Researcher: The target is an importin N-terminal domain-containing protein from Rotaria: MESSSDLRSMIEQTLTMIITPDQQLIEKGQTQLQALELLDTYALALTEISIDNKRDISIRQLAGVLLRKYVSKHWTKDIENFIEPEVPEQVCR

The starting binder is a nanobody: EVQLQESGGGLVQAGGSLRLSCAASGSSASIFLMGWYRQAPGKQREVVAVIFQDDKTAYVDSVKGRFTISRDNAKNTVYLQMNSLKPEDTAVYYCNVDFWPNIPDDEWGKGTLVTVSS

Predicted complex (target, then binder):
Amino acid sequence: MESSSDLRSMIEQTLTMIITPDQQLIEKGQTQLQALELLDTYALALTEISIDNKRDISIRQLAGVLLRKYVSKHWTKDIENFIEPEVPEQVCR
Amino acid sequence: EVQLQESGGGLVQAGGSLRLSCAASGSSASIFLMGWYRQAPGKQREVVAVIFQDDKTAYVDSVKGRFTISRDNAKNTVYLQMNSLKPEDTAVYYCNVDFWPNIPDDEWGKGTLVTVSS
Repeated sequence: MESSSDLRSMIEQTLTMIITPDQQLIEKGQTQLQALELLDTYALALTEISIDNKRDISIRQLAGVLLRKYVSKHWTKDIENFIEPEVPEQVCR
Repeated sequence: EVQLQESGGGLVQAGGSLRLSCAASGSSASIFLMGWYRQAPGKQREVVAVIFQDDKTAYVDSVKGRFTISRDNAKNTVYLQMNSLKPEDTAVYYCNVDFWPNIPDDEWGKGTLVTVSS
């Protein structure tokens, strides 16, 4: 049985591998991320990670980047009910 | 160390079917996440289907309804049933296993070629 907390933990570990300066870990993380993004709860998990102020800033930022990429890729078809992410504006840039 | 052996590839006409197998040996550890991936000539390797420890599955959109991933835990074997094959499915198919939360070694098989002729 796999719960959403298990998926979130797997995604967080995968993101950690991707930001590690080790080519083998980066490749493993990218492979795992491809698999995880097929799950229908992937976008929700990324959202939860990106707004969790108890997580390392690098992990939160990467989760946000990946969420935007995911939404852009799937925007026009099967995510009509998905809440559009608001881009945080530190400055009007 | 885990050894992976893919099999079941071959030449098939469009509309045909193939069943790929990936046998894991050298460990009795539970496979947490297993995936089938494919690489067409000149393209990057892409995920096709995944199966989790609890048998939950997920598929890339292009194969939904045509491909089915399944597992036989007694044989430590994962299968990919590919139906209604299209020329676009032509690729070398690889399996990969992950024994999360242990991430020391990422194991790939050597791949099995699937050629779908029109």

Where is the site?

Modeller: Mostly on target helices, from Asp6 to Leu38 and at Lys77, with loop residues Met1, Glu2 and Leu39. Numbering is sequential along each chain, not by an antibody scheme. Every structure and effect on binding here comes from computation, not experiment.

Researcher: The starting design has no reliable pose, so no contacts to compare. What do Phe52Leu and Lys56Thr, in its CDR2, do to the strength of the complex?

Modeller: They are predicted to strengthen it. Leu52 rests against target Leu39, while Thr56 finds no lasting partner. Pairing two leucines plausibly helps, though the replacements' effects cannot be separated. This becomes the best design so far, the parent and benchmark of each mutant until displaced.

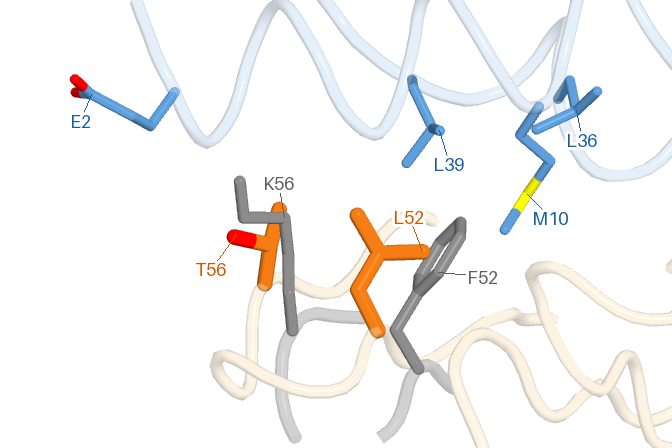
Phe52Leu and Lys56Thr near target Glu2, Met10, Leu36 and Leu39, with old side chains gray, new ones orange and target residues blue. In every panel, a dashed line is a polar contact in that particular model; the description keeps to bonds found in a majority of the models.

Researcher: In CDR3, Asp105 grazes target Lys28. How does Asp105Glu change affinity?

Modeller: It probably leaves predicted affinity unchanged. Glu105 gains a hydrogen bond to Lys28 involving backbone, but the longer acid apparently adds little. Asp105 stays.

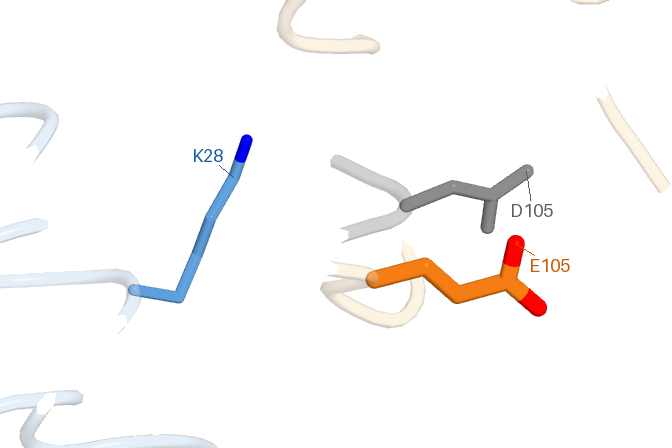
Asp105Glu beside target Lys28.

Researcher: CDR1's Leu33 contacts target Met10, Ala35 and Leu36, while Tyr59 and Asp105 skim target Leu38 and Lys28. Does the Leu33Val, Tyr59Phe, Asp105Lys mutant lose affinity?

Modeller: No, modelled affinity is preserved. Val33 keeps only Met10, and the other two remain peripheral. Binder Val47 and Val50 gain packing on target Ala35 and Leu39, perhaps compensating. None is adopted.

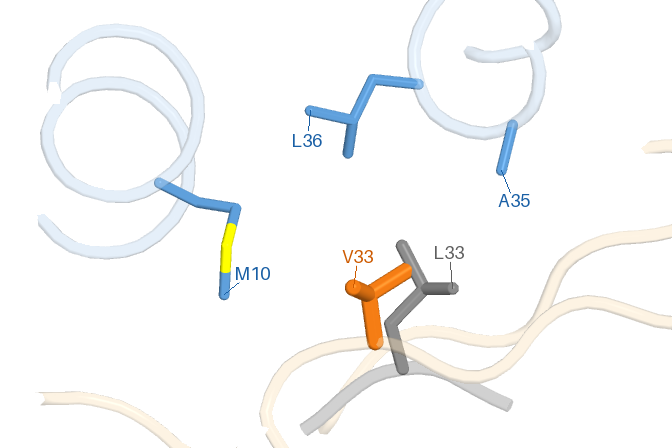
Leu33Val with target Met10, Ala35 and Leu36.

Researcher: Leu52 lies against target Leu39, and CDR3's Asp98 against target Gln32. What do Leu52Val and Asp98Gly do to the complex?

Modeller: They strengthen it in the prediction, and both are kept. Val52 retains Leu39, and Gly98 hardly reaches Gln32. Binder Tyr37 and Val97 gain hydrogen bonds to target Thr31 and Lys28. Removing the aspartate may let the binder settle closer, though neither replacement is isolated.

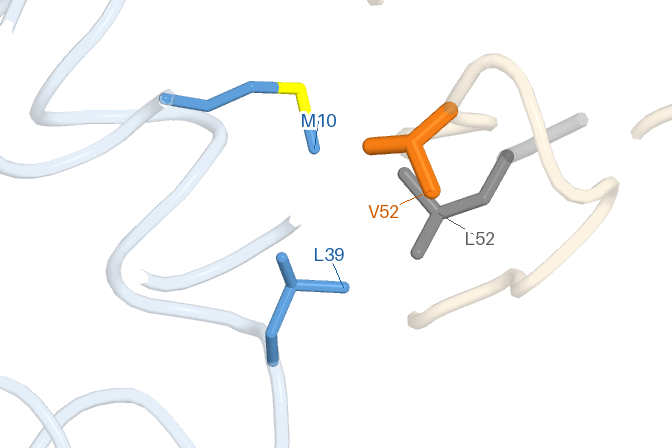
Leu52Val with target Met10 and Leu39.

Researcher: Leu33 now sits on target Leu36, and CDR2's Asp55 has no regular partner. How do Leu33Asp and Asp55Trp change affinity?

Modeller: They lower predicted affinity sharply, leaving no reliable pose. Burying a charge against leucine is a likely cost, although the tryptophan could contribute. Both are dropped.

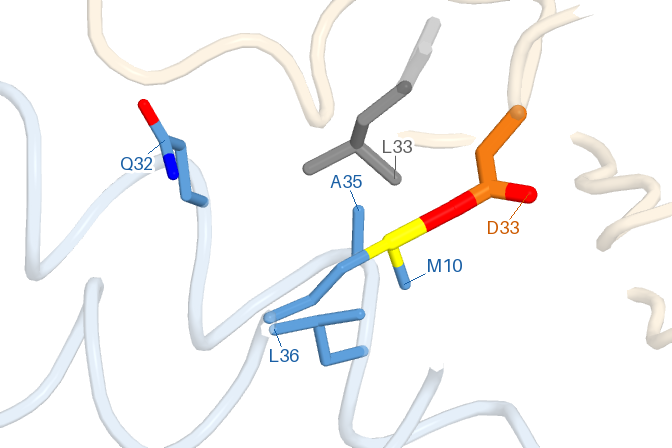
Leu33Asp near target Met10, Gln32, Ala35 and Leu36.

Researcher: Binder Phe32 contacts target Met10, Leu33 contacts Leu36, and Asp54 lies along target Met1 and Glu2. Does the Phe32Ser, Leu33Asp, Asp54Glu mutant lose affinity?

Modeller: Yes, the predicted loss is large, and the pose is again uncertain. Sharing Asp33 with the previous mutant strengthens the suspicion against that charge without proving it. This mutant is discarded too.

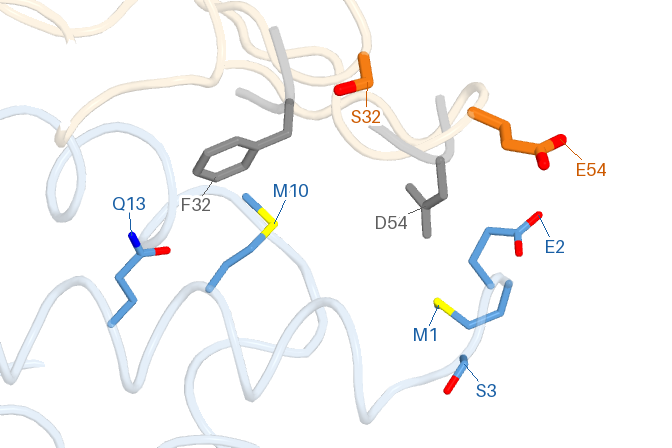
Phe32Ser and Asp54Glu near target Met1, Glu2 and Met10.

Researcher: In CDR2, Val50 touches target Ala35 and Leu38, and Ala58 touches Leu38 and Leu39. What do Val50Met and Ala58Met do to the complex?

Modeller: They are predicted to weaken it greatly, with no dependable pose. Methionine suits a hydrophobic patch chemically, but two long chains may not fit here. The small residues stay.

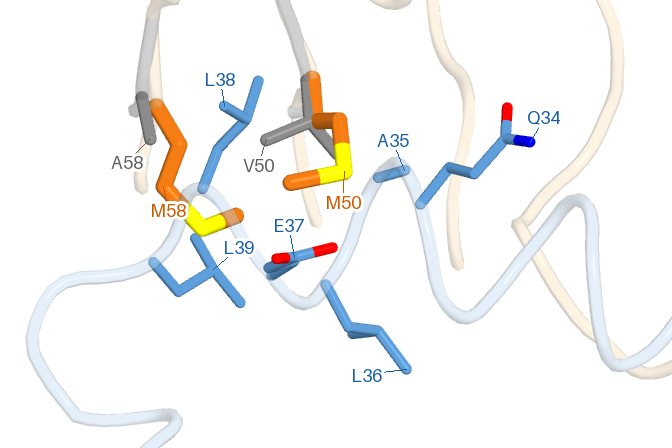
Val50Met and Ala58Met, laid onto the earlier pose, beside target Ala35, Leu38 and Leu39.

Researcher: Take those same positions, plus CDR3's Phe99, which brushes target Gln13. How do Val50Trp, Ala58Gly and Phe99Leu change affinity?

Modeller: Computed affinity falls steeply, and no convincing pose emerges. Crowding at position 50 would explain both this mutant and the preceding one, though other replacements accompany it each time. Nothing carries forward.

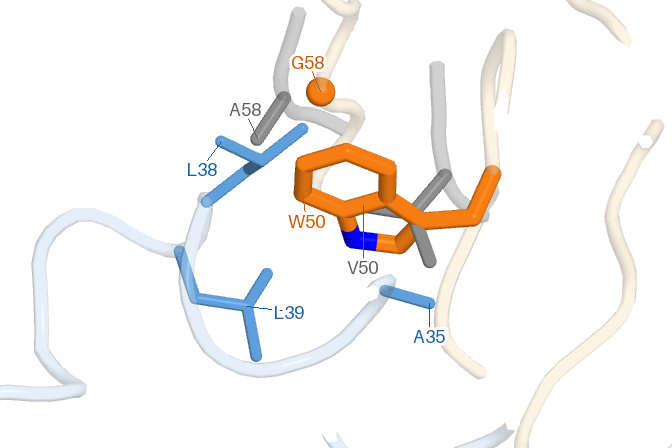
Val50Trp and Ala58Gly by target Ala35, Leu38 and Leu39.

Researcher: Phe32 rests on target Met10, and Tyr59 grazes target Leu38. Does the Phe32Thr, Tyr59His mutant lose affinity?

Modeller: No, it is expected to hold about level. Thr32 only skims Met10, and His59 stays marginal, suggesting that neither original ring is essential. The pair is not kept.

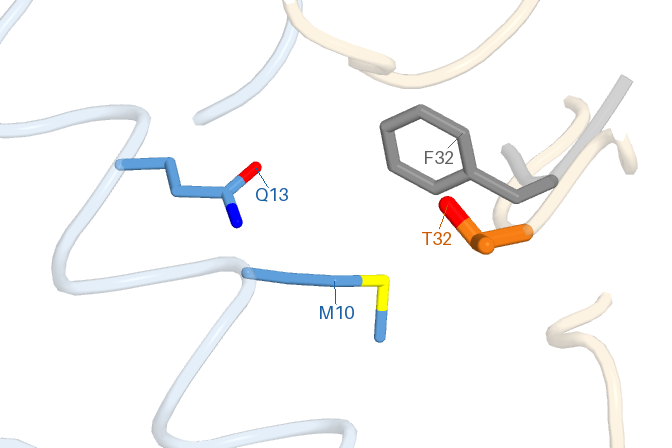
Phe32Thr near target Met10 and Gln13.

Researcher: Leu33 meets target Leu36, Ala58 meets Leu38 and Leu39, and CDR3's Asp106 meets target Lys28. What do Leu33Met, Ala58Leu and Asp106Phe do to the complex?

Modeller: They weaken it in the model and are dropped. All three keep their partners, and Met33 adds target Ala35, but binder Asn96 and Val97 lose their hydrogen bonds to Lys28. The added bulk may shift the binder.

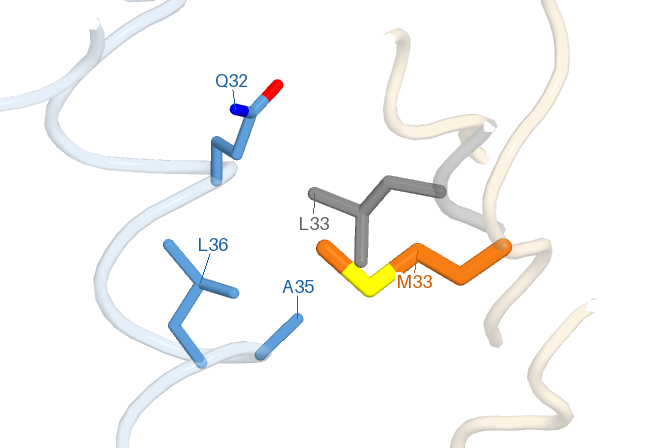
Leu33Met with target Gln32, Ala35 and Leu36.

Researcher: Thr56 and Tyr59 lightly touch target Leu39 and Leu38, respectively. How do Thr56Pro and Tyr59Arg change affinity?

Modeller: They lower predicted affinity greatly and are rejected. Pro56 has no stable contact, Arg59 remains marginal, and binder Asn96 loses its bond to target Lys28, although CDR1 gains packing. Contacts hardly explain so large a drop; proline may distort CDR2.

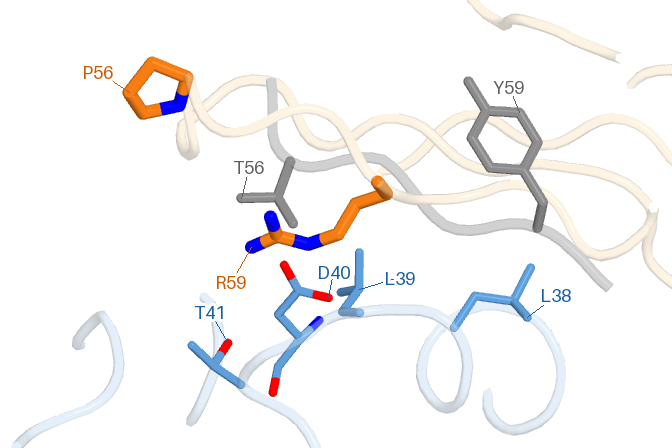
Thr56Pro and Tyr59Arg near target Leu38 and Leu39, with the old binder laid onto the new pose.

Researcher: Val52 contacts target Leu39, and Asp105 skims target Lys28. Does the Val52Thr, Asp105Leu mutant lose affinity?

Modeller: No, predicted affinity is preserved. Threonine, shaped much like valine, keeps Leu39, and Leu105 reaches target Gln24. Position 105 seems permissive. Neither is adopted.

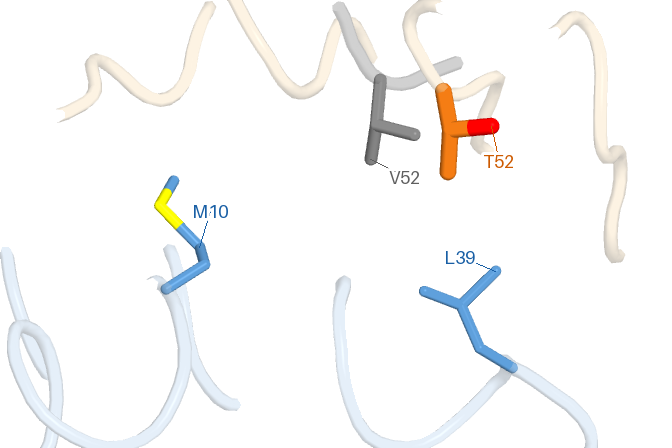
Val52Thr with target Met10 and Leu39.

Researcher: Binder Ser28 and Asp55 lack steady partners, while Asp54 lies against target Met1 and Glu2. What do Ser28Thr, Asp54Arg and Asp55Gly do to the complex?

Modeller: They are predicted to strengthen it, and all carry forward. Arg54 keeps the same neighbours, while Thr28 and Gly55 remain unengaged. Binder Phe32, Leu33 and Phe99 gain packing on target Leu7, Met10 and Lys28, respectively. Trading two acids for arginine and glycine may relieve repulsion near Glu2.

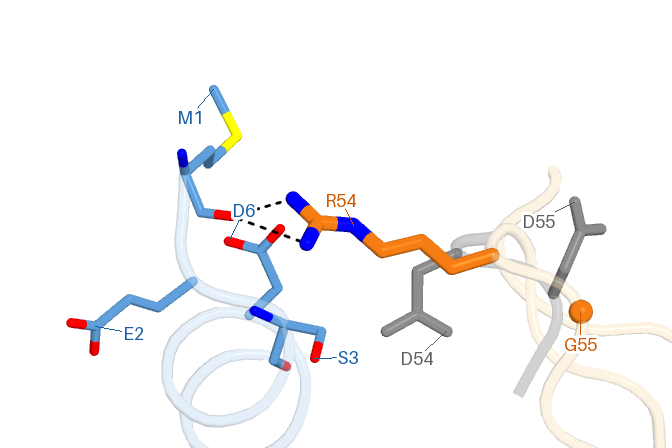
Asp54Arg and Asp55Gly near target Met1, Glu2, Ser3 and Asp6.

Researcher: Phe99 now leans on target Lys28 and has backbone hydrogen bonds with target Gln13 and Gln32. How does Phe99Val change affinity?

Modeller: It probably lowers affinity, by the prediction. Val99 keeps only the Gln32 bond, and binder Phe32, Leu33 and Trp100 lose packing on target Leu7 or Met10. In this setting, the ring may help seat neighbouring residues. Phe99 stays.

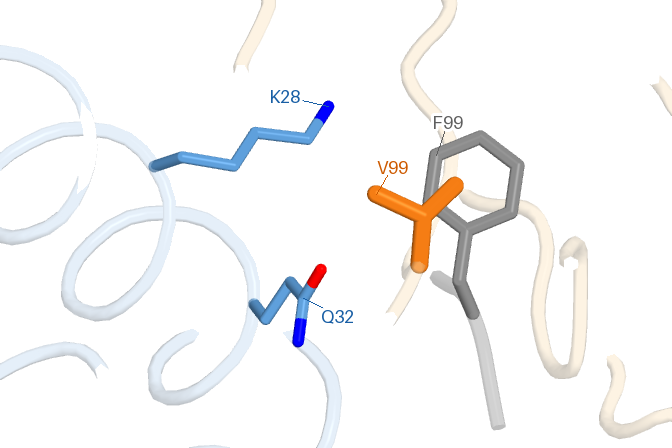
Phe99Val with target Lys28 and Gln32.

Researcher: Leu33 touches target Met10 and Leu36. Does a mutant combining Leu33Ser with that same Phe99Val lose affinity?

Modeller: No, modelled affinity is preserved. Ser33 has no lasting contact, and Val99 again bonds only to Gln32, but binder Phe32 and Val47 pick up target Leu36 and Ala35. Serine apparently offsets valine's cost, perhaps by making room for repacking. The pair is not adopted.

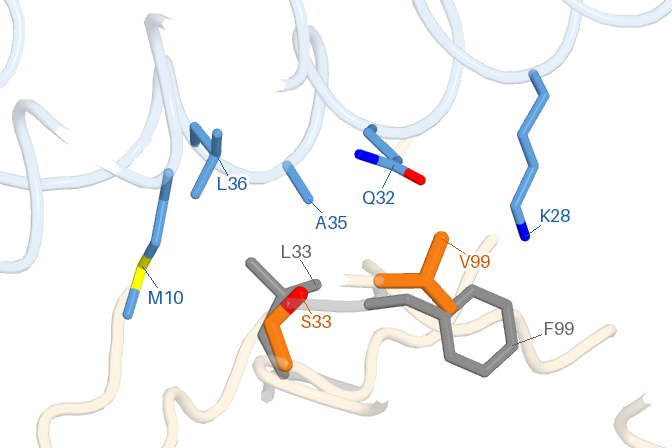
Leu33Ser and Phe99Val near target Met10, Lys28, Gln32 and Leu36.

Researcher: With Leu33 still on Met10 and Leu36, what does Leu33Ile alone do to the complex?

Modeller: Nothing notable is predicted. Ile33 contacts target Ala35 instead, seemingly an even exchange between hydrophobic partners. Leucine remains.

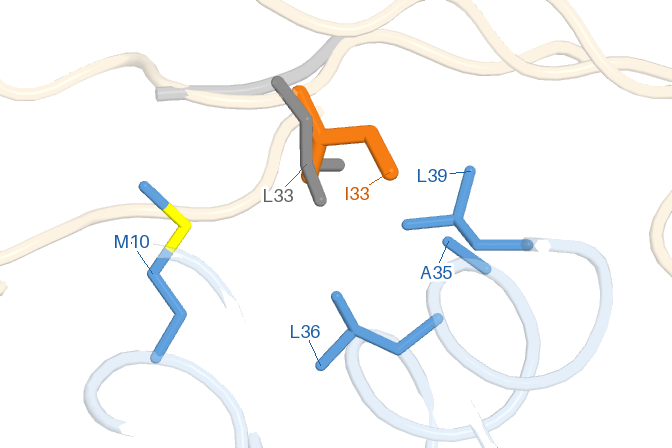
Leu33Ile among target Met10, Ala35, Leu36 and Leu39.

Researcher: Asn96 hydrogen-bonds to target Lys28 and touches Thr31, while Phe99 engages target Gln13, Lys28 and Gln32. How do Asn96Lys and Phe99Ile change affinity?

Modeller: Computed affinity is about unchanged. Lys96 only grazes Thr31, and Ile99 only Gln32. New packing by binder Phe32, Val47 and Asn102 on target Gln32, Ala35 and Met17 may compensate. Neither is kept.

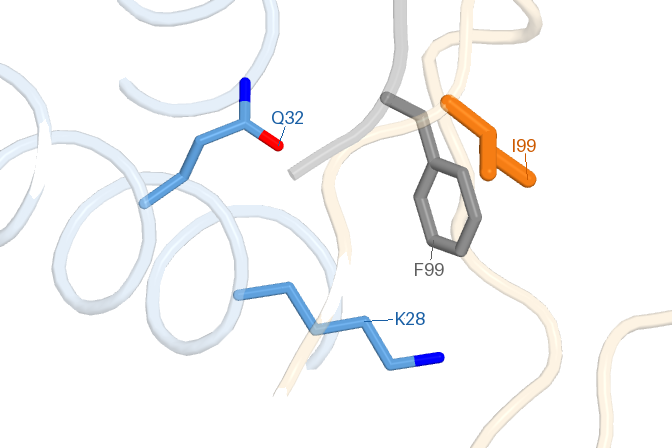
Phe99Ile with target Lys28 and Gln32.

Researcher: Val52 rests on target Leu39. Does the Val52Leu mutant lose affinity?

Modeller: No, it is predicted to gain affinity, and it is kept. Leu52 reaches target Glu2 as well as Leu39, so its extra length probably helps, even as CDR1 loses some packing. That suggests Asp98Gly drove the earlier gain shared with Leu52Val, though the background has since changed.

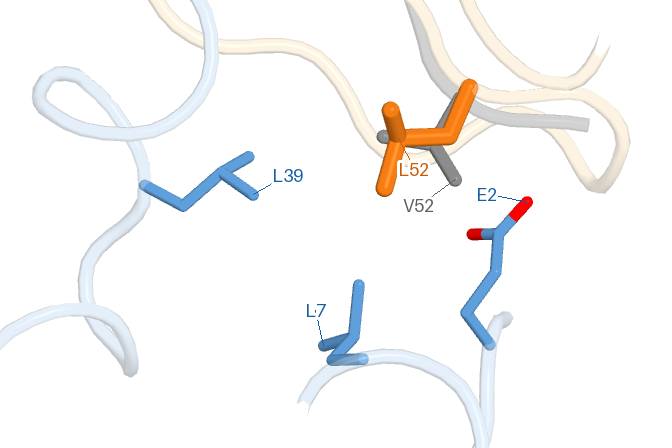
Val52Leu with target Glu2, Leu7 and Leu39.

Researcher: Trp100 covers target Ser9, Met10 and Gln13, Pro101 brushes Gln13, and Asp106 packs and forms a salt bridge with target Lys28. What do Trp100Glu, Pro101Gly and Asp106Tyr do to the complex?

Modeller: They strengthen it in the prediction and are kept. Glu100 scarcely touches Gln13, but Gly101 gains a backbone hydrogen bond there. Tyr106 lies against Lys28, and both it and binder Pro104 form backbone hydrogen bonds with that lysine, while Asn96 and Val97 lose theirs. Binder Arg54 and Thr56 gain bonds to target Met1 and Glu2. A more flexible CDR3 may let both loops settle, but no single replacement can be credited.

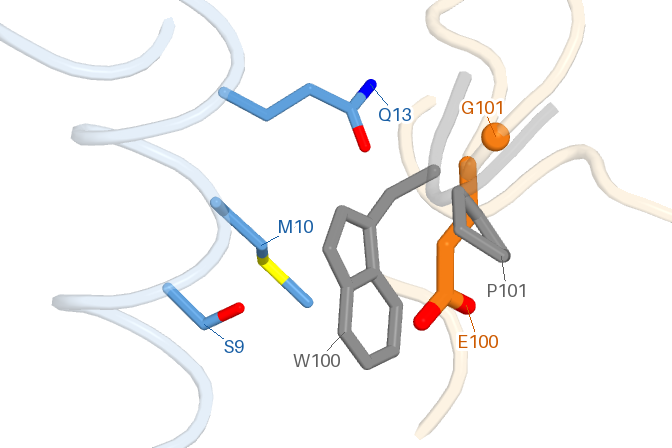
Trp100Glu and Pro101Gly near target Ser9, Met10 and Gln13.

Researcher: Which design is best overall?

Modeller: That last mutant, with a confidently modelled interface and far better predicted binding than the start: EVQLQESGGGLVQAGGSLRLSCAASGSTASIFLMGWYRQAPGKQREVVAVILQRGTTAYVDSVKGRFTISRDNAKNTVYLQMNSLKPEDTAVYYCNVGFEGNIPDYEWGKGTLVTVSS

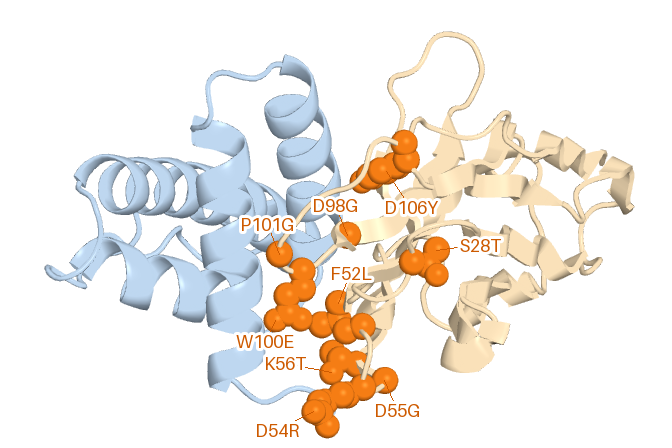
The final complex, with the target pale blue, the binder pale orange and side chains that differ from the start as orange spheres.

Researcher: What does this target want from a binder?

Modeller: The predictions favor close hydrophobic packing on target Ala35, Leu36, Leu38 and Leu39, supplied by binder Leu33, Val47, Val50, Leu52 and Ala58. Positions 50 and 58 appear to need small side chains, while leucine outdoes valine at 52.

Around that patch, they favor hydrogen bonds, many involving backbone. Binder Gln53, Arg54 and Thr56 hold target Met1 and Glu2, apparently helped by removing acids at 54 and 55. Binder Phe99 and Gly101 meet target Gln13, Pro104 and Tyr106 meet Lys28, and Tyr37 meets Thr31, with glycine at 98 a likely aid. Binder Ile103 covers target Met17 and Leu25, and Asp61 forms a salt bridge with target Lys77, though neither position is varied.

Position 105 is tolerant, and 33 accepts several uncharged residues. The predictions argue against valine at 99 on its own and, from combined replacements only, against aspartate at 33, bulk at 50 and 58, and proline at 56 with arginine at 59.